# Variants of a nanobody against an Oenococcus oeni KTSC domain

The nanobody covers a surface made of β-strands, a short loop and the C-terminal tail of its target, the KTSC domain-containing protein from Oenococcus oeni. All structures and outcomes here are computed predictions, and no binding has been measured.

Target sequence: MEFRKVMSNNINHVGYDQNTGKLTVIFRDGRVYSYGNIAFKTYYSFINATSIGRYFAIYIKHRPYQRGY

Starting nanobody: EVQLVESGGGVVQPGGSLRLSCAASGFTFRILYMYWYRQAAGIERELIASITSSGSTYYVDSVKGRFTISRDNSENTMYLQMNSLRAEDTGLYYCTAAEIEDLGGGIVKVTPYWGQGTLVTVSS

Backbone model:
Amino acid sequence: MEFRKVMSNNINHVGYDQNTGKLTVIFRDGRVYSYGNIAFKTYYSFINATSIGRYFAIYIKHRPYQRGY
Amino acid sequence: EVQLVESGGGVVQPGGSLRLSCAASGFTFRILYMYWYRQAAGIERELIASITSSGSTYYVDSVKGRFTISRDNSENTMYLQMNSLRAEDTGLYYCTAAEIEDLGGGIVKVTPYWGQGTLVTVSS
Repeated sequence: MEFRKVMSNNINHVGYDQNTGKLTVIFRDGRVYSYGNIAFKTYYSFINATSIGRYFAIYIKHRPYQRGY
Repeated sequence: EVQLVESGGGVVQPGGSLRLSCAASGFTFRILYMYWYRQAAGIERELIASITSSGSTYYVDSVKGRFTISRDNSENTMYLQMNSLRAEDTGLYYCTAAEIEDLGGGIVKVTPYWGQGTLVTVSS
């Protein structure tokens, strides 16, 4: 799966699978969260946000997730 | 092909200790992240600890202070020292390793690999 390296104090890589709508977030300490049913628009806004960490906290963190890939 | 081999599982009393090992081999690129997951009967597999190649660690609250993850990067071997074991720690313990290929332009390919698991039983 392809991931983008992002500039954030806490988040290291962000990956998105357009076929499934799966967003995977890898933190700098190695933690991994997978979020289902994420629209491409949300992924695009996330990786282009002025603050990756703040966007995550406001728009993504609260959504249903699975720990791991 | 990447292979992960877990070992060190067994039967112990409550309050006892075990040390799990996971050896990774056959990788082409670097292993940036390694993880321990635990699966109790009838429950989904859960991440319990992680370690990066730089030594940064994470633990879920239920194991903090009791379990210690460590890593020998020269052998790509990871360990889990489990102390003060409880009945709820019983389960199948899986090693995971994430192989990272740098594709350039700020893009990486991340490939997670899974071991077969080693069983830990905490029982009087």

Numbering runs sequentially along each chain, without an antibody scheme. At the start, the binder's CDR3 pairs backbone to backbone with the target's first strand at Met1, Phe3 and Lys5. CDR1 lies across the neighbouring strands, and CDR2 meets the loop around target Asp29. Each variant is made from and compared with the parent, the best design so far.

## Variant 1: p.Tyr33Asn

What happens when p.Tyr33Asn puts a small amide in CDR1?

Result: The variant ranks far lower, and the parent stays. Binder Tyr33 hydrogen-bonds to target Asn12 and His13 and rests against Ile26 and Gly30. Asparagine may be poorly suited to this partly nonpolar patch, but the variant cannot be placed reliably, so its contacts are unknown.

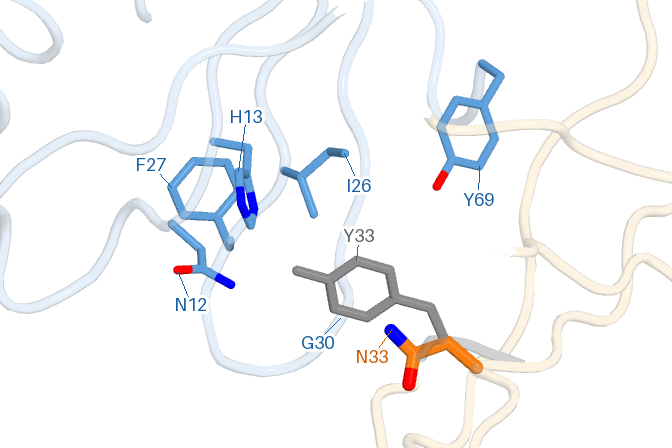
The p.Tyr33Asn change, with the old side chain gray, the new one orange, and target residues including Asn12, His13 and Ile26 blue. These views use one predicted model apiece and draw its polar contacts as dashes; a bond that most other predictions lack is treated as absent in the text.

## Variant 2: p.Tyr35Leu and p.Ala98Lys

How does p.Tyr35Leu in CDR1 fare with p.Ala98Lys in CDR3?

Result: Predicted binding is weaker, and neither change is kept. Binder Tyr35 lies against target Gly30, Val32 and Tyr69, hydrogen-bonding to Tyr69 and the Gly30 backbone. Leucine cannot make those bonds and only grazes Gly30. Binder Lys98, like the alanine before it, hardly reaches the target. The lost tyrosine is a plausible cause, though the changes are not separated.

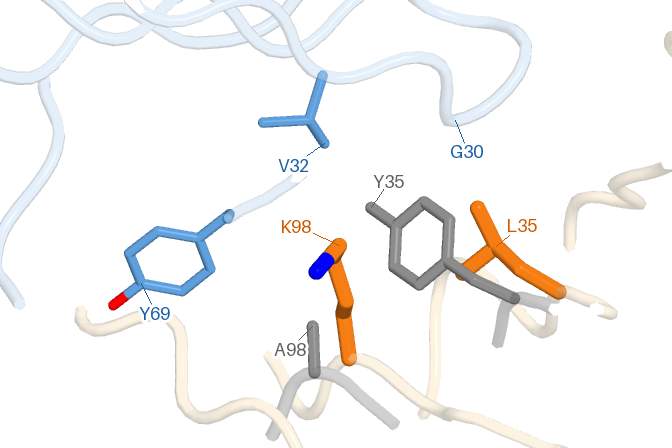
The p.Tyr35Leu and p.Ala98Lys changes beside target Gly30, Val32 and Tyr69.

## Variant 3: p.Leu32Ile and p.Tyr33Asn

What if p.Leu32Ile accompanies p.Tyr33Asn in CDR1?

Result: The pair ranks lower and is dropped. Binder Leu32 brushes target His13, whereas Ile32 makes no lasting contact. Asn33 loses the tyrosine's hydrogen bonds and just skims target Gly30. The contacts do not explain why the penalty is smaller than for p.Tyr33Asn alone.

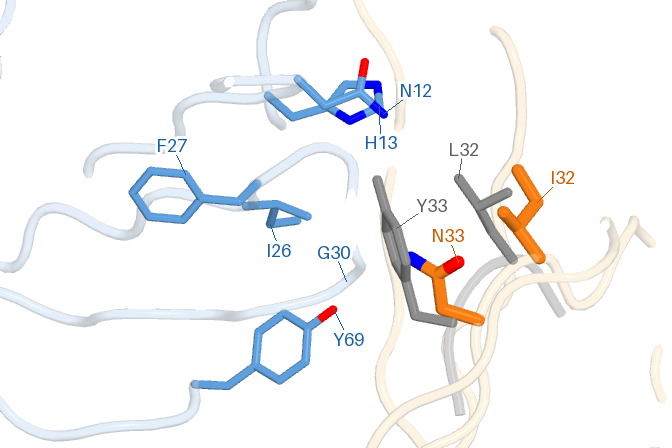
The p.Leu32Ile and p.Tyr33Asn changes near target Asn12, His13 and Gly30.

## Variant 4: p.Tyr35Phe

What is the effect of p.Tyr35Phe, which keeps the ring and removes its hydroxyl?

Result: Predicted binding is much weaker, so the parent stands. No dependable binding position emerges. Because the hydroxyl is the only difference, its hydrogen bonds to target Tyr69 and the Gly30 backbone probably help anchor the parent.

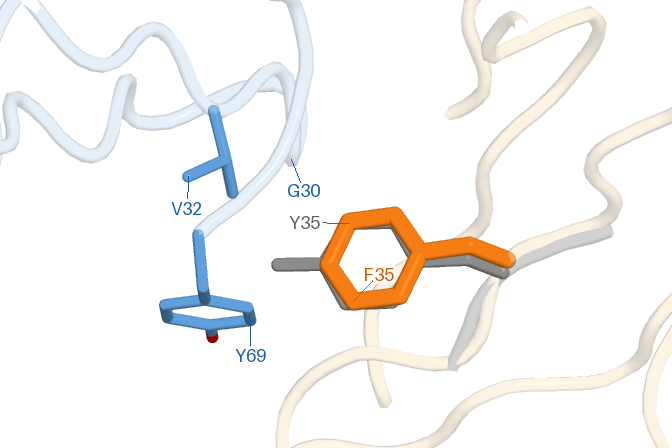
The p.Tyr35Phe change with target Gly30, Val32 and Tyr69.

## Variant 5: p.Tyr33Asn and p.Tyr35Trp

Where does p.Tyr33Asn rank when combined with p.Tyr35Trp?

Result: It ranks far lower, and both changes are discarded. The modelled complex is too uncertain to read. Both binder tyrosines hydrogen-bond to the target in the parent, and tryptophan is bulkier and lacks a hydroxyl. However, p.Tyr33Asn alone also ranks far lower, so tryptophan's share is unknown.

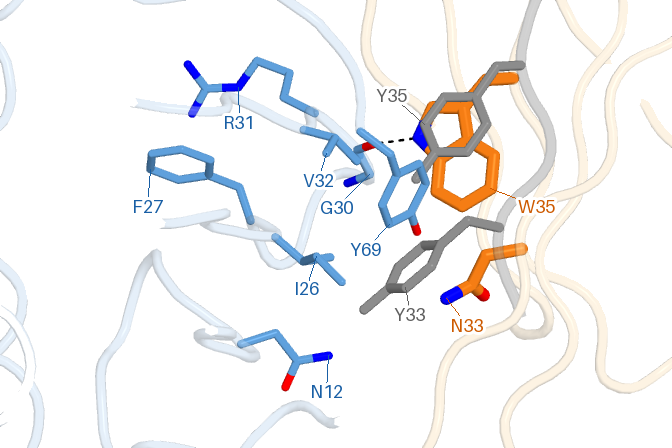
The p.Tyr33Asn and p.Tyr35Trp changes among target Asn12, Ile26, Val32 and Tyr69.

## Variant 6: p.Ser50Leu

How does a larger, nonpolar side chain in CDR2, p.Ser50Leu, compare?

Result: The ranking is about the same, and serine stays. Binder Ser50 hydrogen-bonds to the backbone of target Asp29, while leucine instead leans on Gly30 and Arg31. Binder Tyr33 also loses its bond to target His13, and Tyr35 its packing against target Gly30. The gains and losses may cancel.

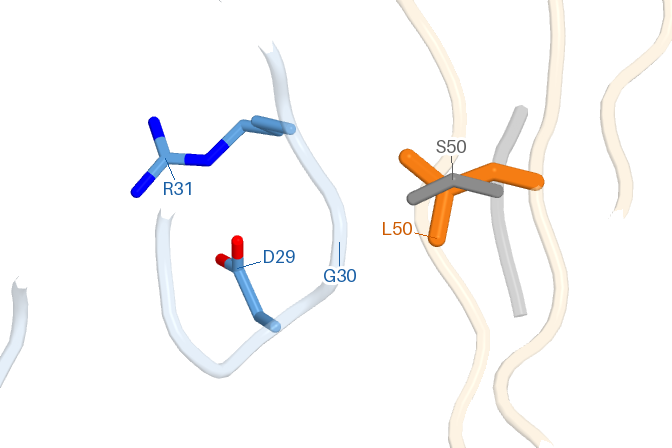
The p.Ser50Leu change beside target Asp29, Gly30 and Arg31.

## Variant 7: p.Val110Ile

What does one extra carbon in CDR3, p.Val110Ile, do?

Result: The change is expected to help, and this variant becomes the parent. Both residues form a backbone hydrogen bond with target Met1 and sit against Phe3 and Ile26. Isoleucine contacts target His13 in place of Tyr69. It probably fills this largely hydrophobic patch better while keeping the β-branched shape that suits a strand.

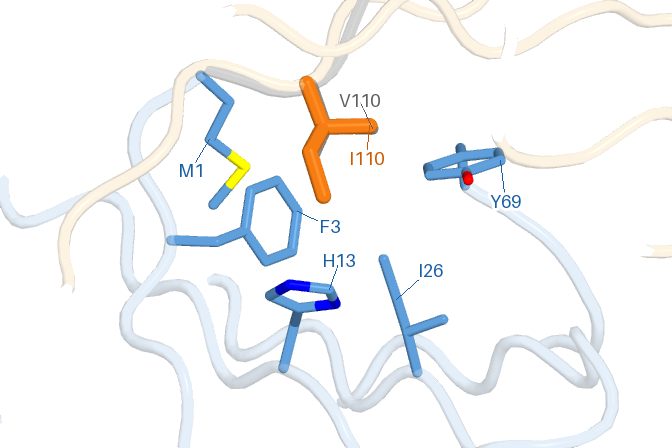
The p.Val110Ile change with target Met1, Phe3, His13, Ile26 and Tyr69.

## Variant 8: p.Gly106Gln and p.Pro112Val

What follows from making p.Gly106Gln and p.Pro112Val together in CDR3?

Result: Predicted binding is stronger, and both changes carry forward. Gln106 retains the backbone bond to target Lys5, and Val112 rests on target Tyr69 as proline does. Binder Tyr37 gains a hydrogen bond to the Tyr69 backbone, while binder Tyr58 leaves target Asp29. Replacing glycine and proline may favor a regular strand, but neither change can be credited alone.

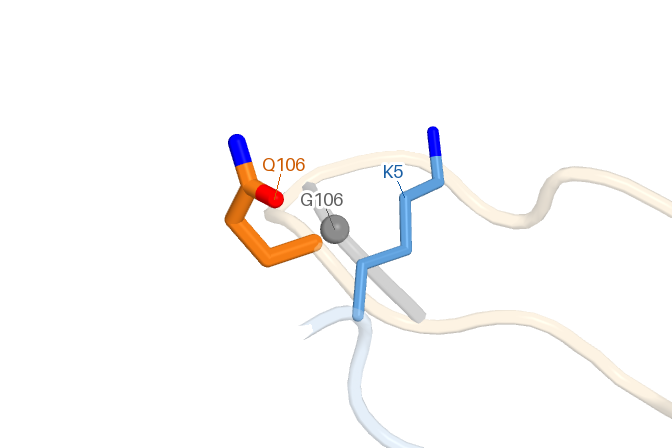
The p.Gly106Gln change next to target Lys5.

## Variant 9: p.Tyr33Ala and p.Lys109Arg

How does p.Tyr33Ala in CDR1 fare alongside p.Lys109Arg in CDR3?

Result: The variant ranks higher and becomes the parent. Ala33 gives up the tyrosine's contacts, and Arg109 only brushes target Met1, as lysine does, and Glu2.

Elsewhere, binder Leu32 settles against target His13, framework Glu44 hydrogen-bonds to target Gln66, and framework Glu46 forms a salt bridge with target Arg67. Binder Tyr35 and Ser50 lose their bonds to the target backbone at Gly30 and Asp29, and binder Thr52 loosens from Asp29. The nanobody may be shifting toward the target's tail, though neither change is tested alone.

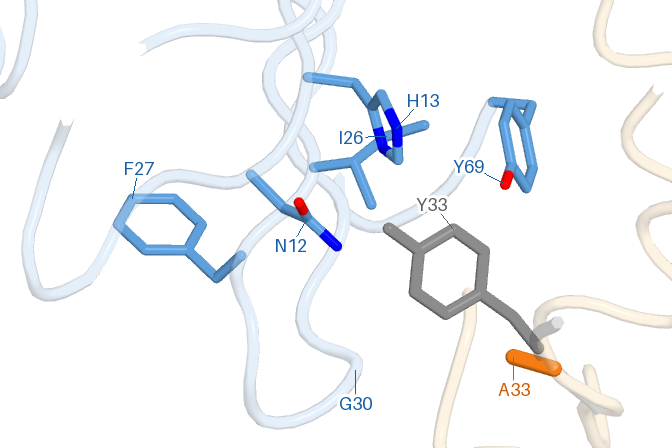
The p.Tyr33Ala change near target Asn12, His13, Ile26 and Gly30.

## Variant 10: p.Ile107Thr

What happens when p.Ile107Thr makes the CDR3 strand more polar?

Result: Predicted binding is essentially unchanged, and the parent is retained. Binder Ile107 lies against target Glu2 and Arg4, while threonine keeps only Glu2. These charged neighbours seem not to require a large hydrophobic partner.

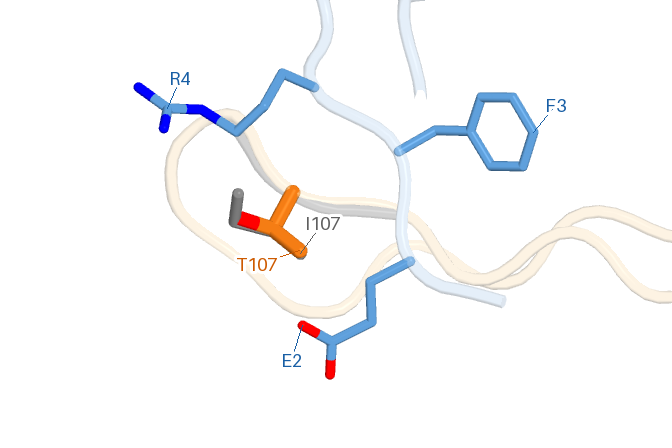
The p.Ile107Thr change along target Glu2, Phe3 and Arg4.

## Variant 11: p.Ser56His and p.Ile110Tyr

What comes of adding rings through p.Ser56His in CDR2 and p.Ile110Tyr in CDR3?

Result: The pair is expected to hurt greatly and is not kept. His56 presses on target Asp29, which serine hardly reaches. Tyr110 keeps the contacts with target Met1 and Phe3, adds His13, Ile26 and Tyr69, and hydrogen-bonds to His13. Yet binder Leu32, Glu46 and Leu47 lose target His13, Arg67 and Val32, respectively. The added bulk may win local contacts by displacing the wider interface.

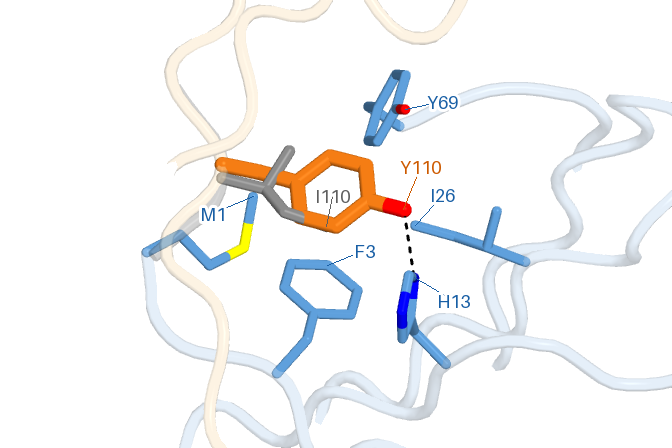
The p.Ile110Tyr change among target Phe3, His13, Ile26 and Tyr69.

## Variant 12: p.Thr52Ser and p.Ile107Leu

Where do p.Thr52Ser in CDR2 and p.Ile107Leu in CDR3 leave the design?

Result: It ranks about level with the parent, which stays. Binder Thr52 only skims target Arg28, Asp29 and Gly30, and serine has no stable contact. Leu107 trades packing against target Glu2 and Arg4 for glancing contact with Phe3 and Arg4, while binder Tyr58 picks up target Gly30. Neither replaced side chain appears essential.

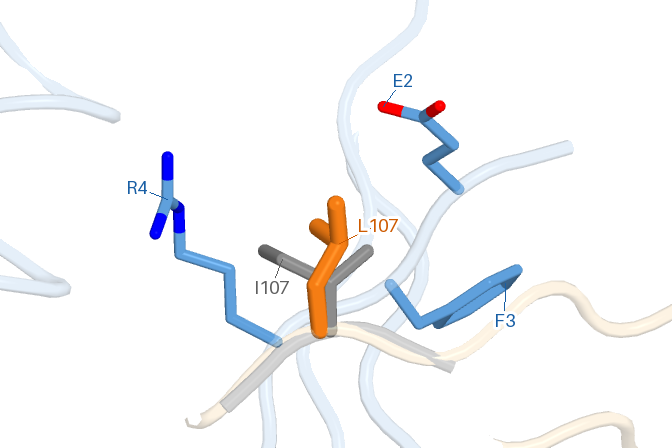
The p.Ile107Leu change beside target Glu2, Phe3 and Arg4.

## Variant 13: p.Tyr58Gln and p.Ile110Thr

How do smaller polar residues, p.Tyr58Gln in CDR2 and p.Ile110Thr in CDR3, compare?

Result: Predicted binding is far weaker, and both are dropped. In the parent, Tyr58 lies against target Arg31 and Ile110 against target Phe3. The variant has no trustworthy placement. Lost nonpolar packing is a reasonable explanation, but either change could be responsible.

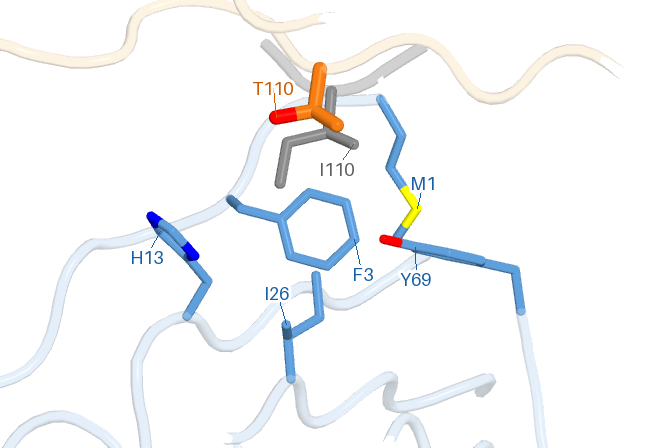
The p.Ile110Thr change, laid onto the parent's pose, with target Met1, Phe3 and Ile26.

## Variant 14: p.Ser50Thr and p.Leu103Phe

What is the effect of p.Ser50Thr in CDR2 with p.Leu103Phe in CDR3?

Result: The pair is expected to be neutral and is not adopted. Thr50 stays against target Gly30 but lacks the hydrogen bond that serine now makes to its backbone. Phe103 loses leucine's contact with target Glu2. Binder Gly105 gains a backbone hydrogen bond to target Lys5, which may compensate.

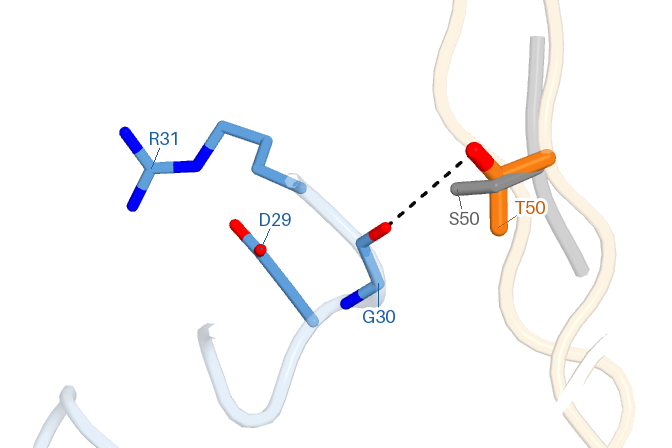
The p.Ser50Thr change with target Asp29, Gly30 and Arg31.

## Variant 15: p.Leu32Ile

What does p.Leu32Ile in CDR1 do on its own?

Result: The variant ranks lower, so leucine remains. Binder Leu32 rests on target His13, whereas isoleucine finds no steady partner. Binder Glu46 also loses its salt bridge to target Arg67, and binder Ala98 its contact with target Tyr69. Branching closer to the backbone probably fits less well against the histidine.

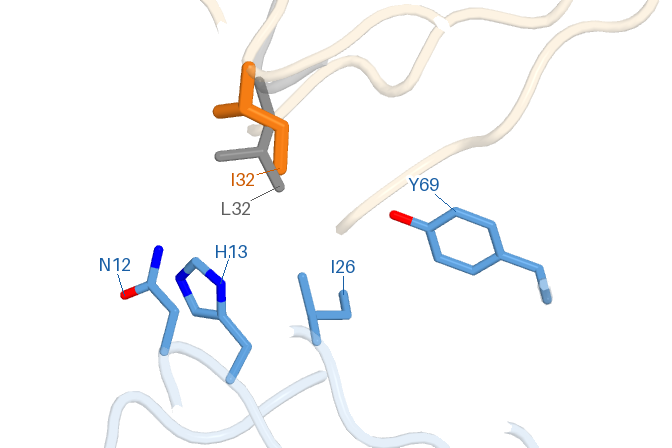
The p.Leu32Ile change near target Asn12, His13 and Ile26.

## Variant 16: p.Tyr35Phe and p.Arg109Phe

How does the design respond to p.Tyr35Phe in CDR1 with p.Arg109Phe in CDR3?

Result: It ranks much lower, and the parent stands. Phe35 still touches target Tyr69 but loses the hydrogen bond to it and the contact with Val32. Phe109 meets target Glu2 more fully than arginine does. Binder Tyr58 and Gly105 gain contacts, but Leu32, Tyr37 and Glu46 lose theirs with target His13, Gly68 and Arg67. Given variant 4, the missing hydroxyl is the likelier cause.

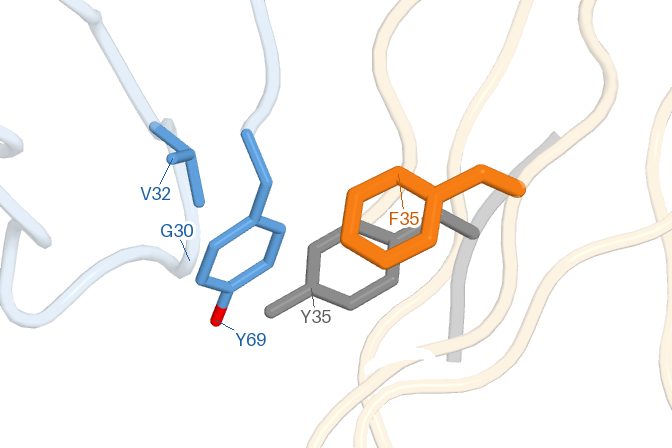
The p.Tyr35Phe change beside target Gly30, Val32 and Tyr69.

## The best design

Variant 9 is the best overall and ranks far higher than the start, with a confidently predicted interface. It carries p.Tyr33Ala, p.Gly106Gln, p.Lys109Arg, p.Val110Ile and p.Pro112Val.

Final nanobody: EVQLVESGGGVVQPGGSLRLSCAASGFTFRILAMYWYRQAAGIERELIASITSSGSTYYVDSVKGRFTISRDNSENTMYLQMNSLRAEDTGLYYCTAAEIEDLGGQIVRITVYWGQGTLVTVSS

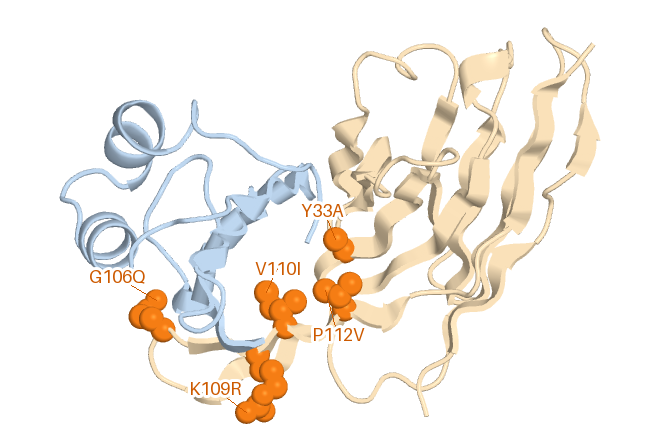
The whole final complex, with the target pale blue, the binder pale orange, and side chains that differ from the start as orange spheres.

## What this target wants from a binder

The predictions favor a CDR3 strand whose positions 106, 108 and 110 pair with the backbone of target Lys5, Phe3 and Met1. Position 110 suits a medium-sized hydrophobic side chain against target Phe3, with isoleucine preferred to valine. In CDR1, they favor Tyr35, with its hydroxyl bonded to target Tyr69, and Leu32 against target His13. Alanine at binder position 33 is favored together with Arg109, as is Gln106 with Val112.

The best model also holds the target's tail through framework Tyr37, Glu44, Glu46 and Leu47, although no variant changes them. Binder positions 50, 52, 103 and 107 tolerate the alternatives tried.

The predictions argue against replacing binder Tyr35, and against asparagine at 33 or isoleucine at 32. Tyrosine and threonine at 110 also look unfavorable, though each appears only alongside another change.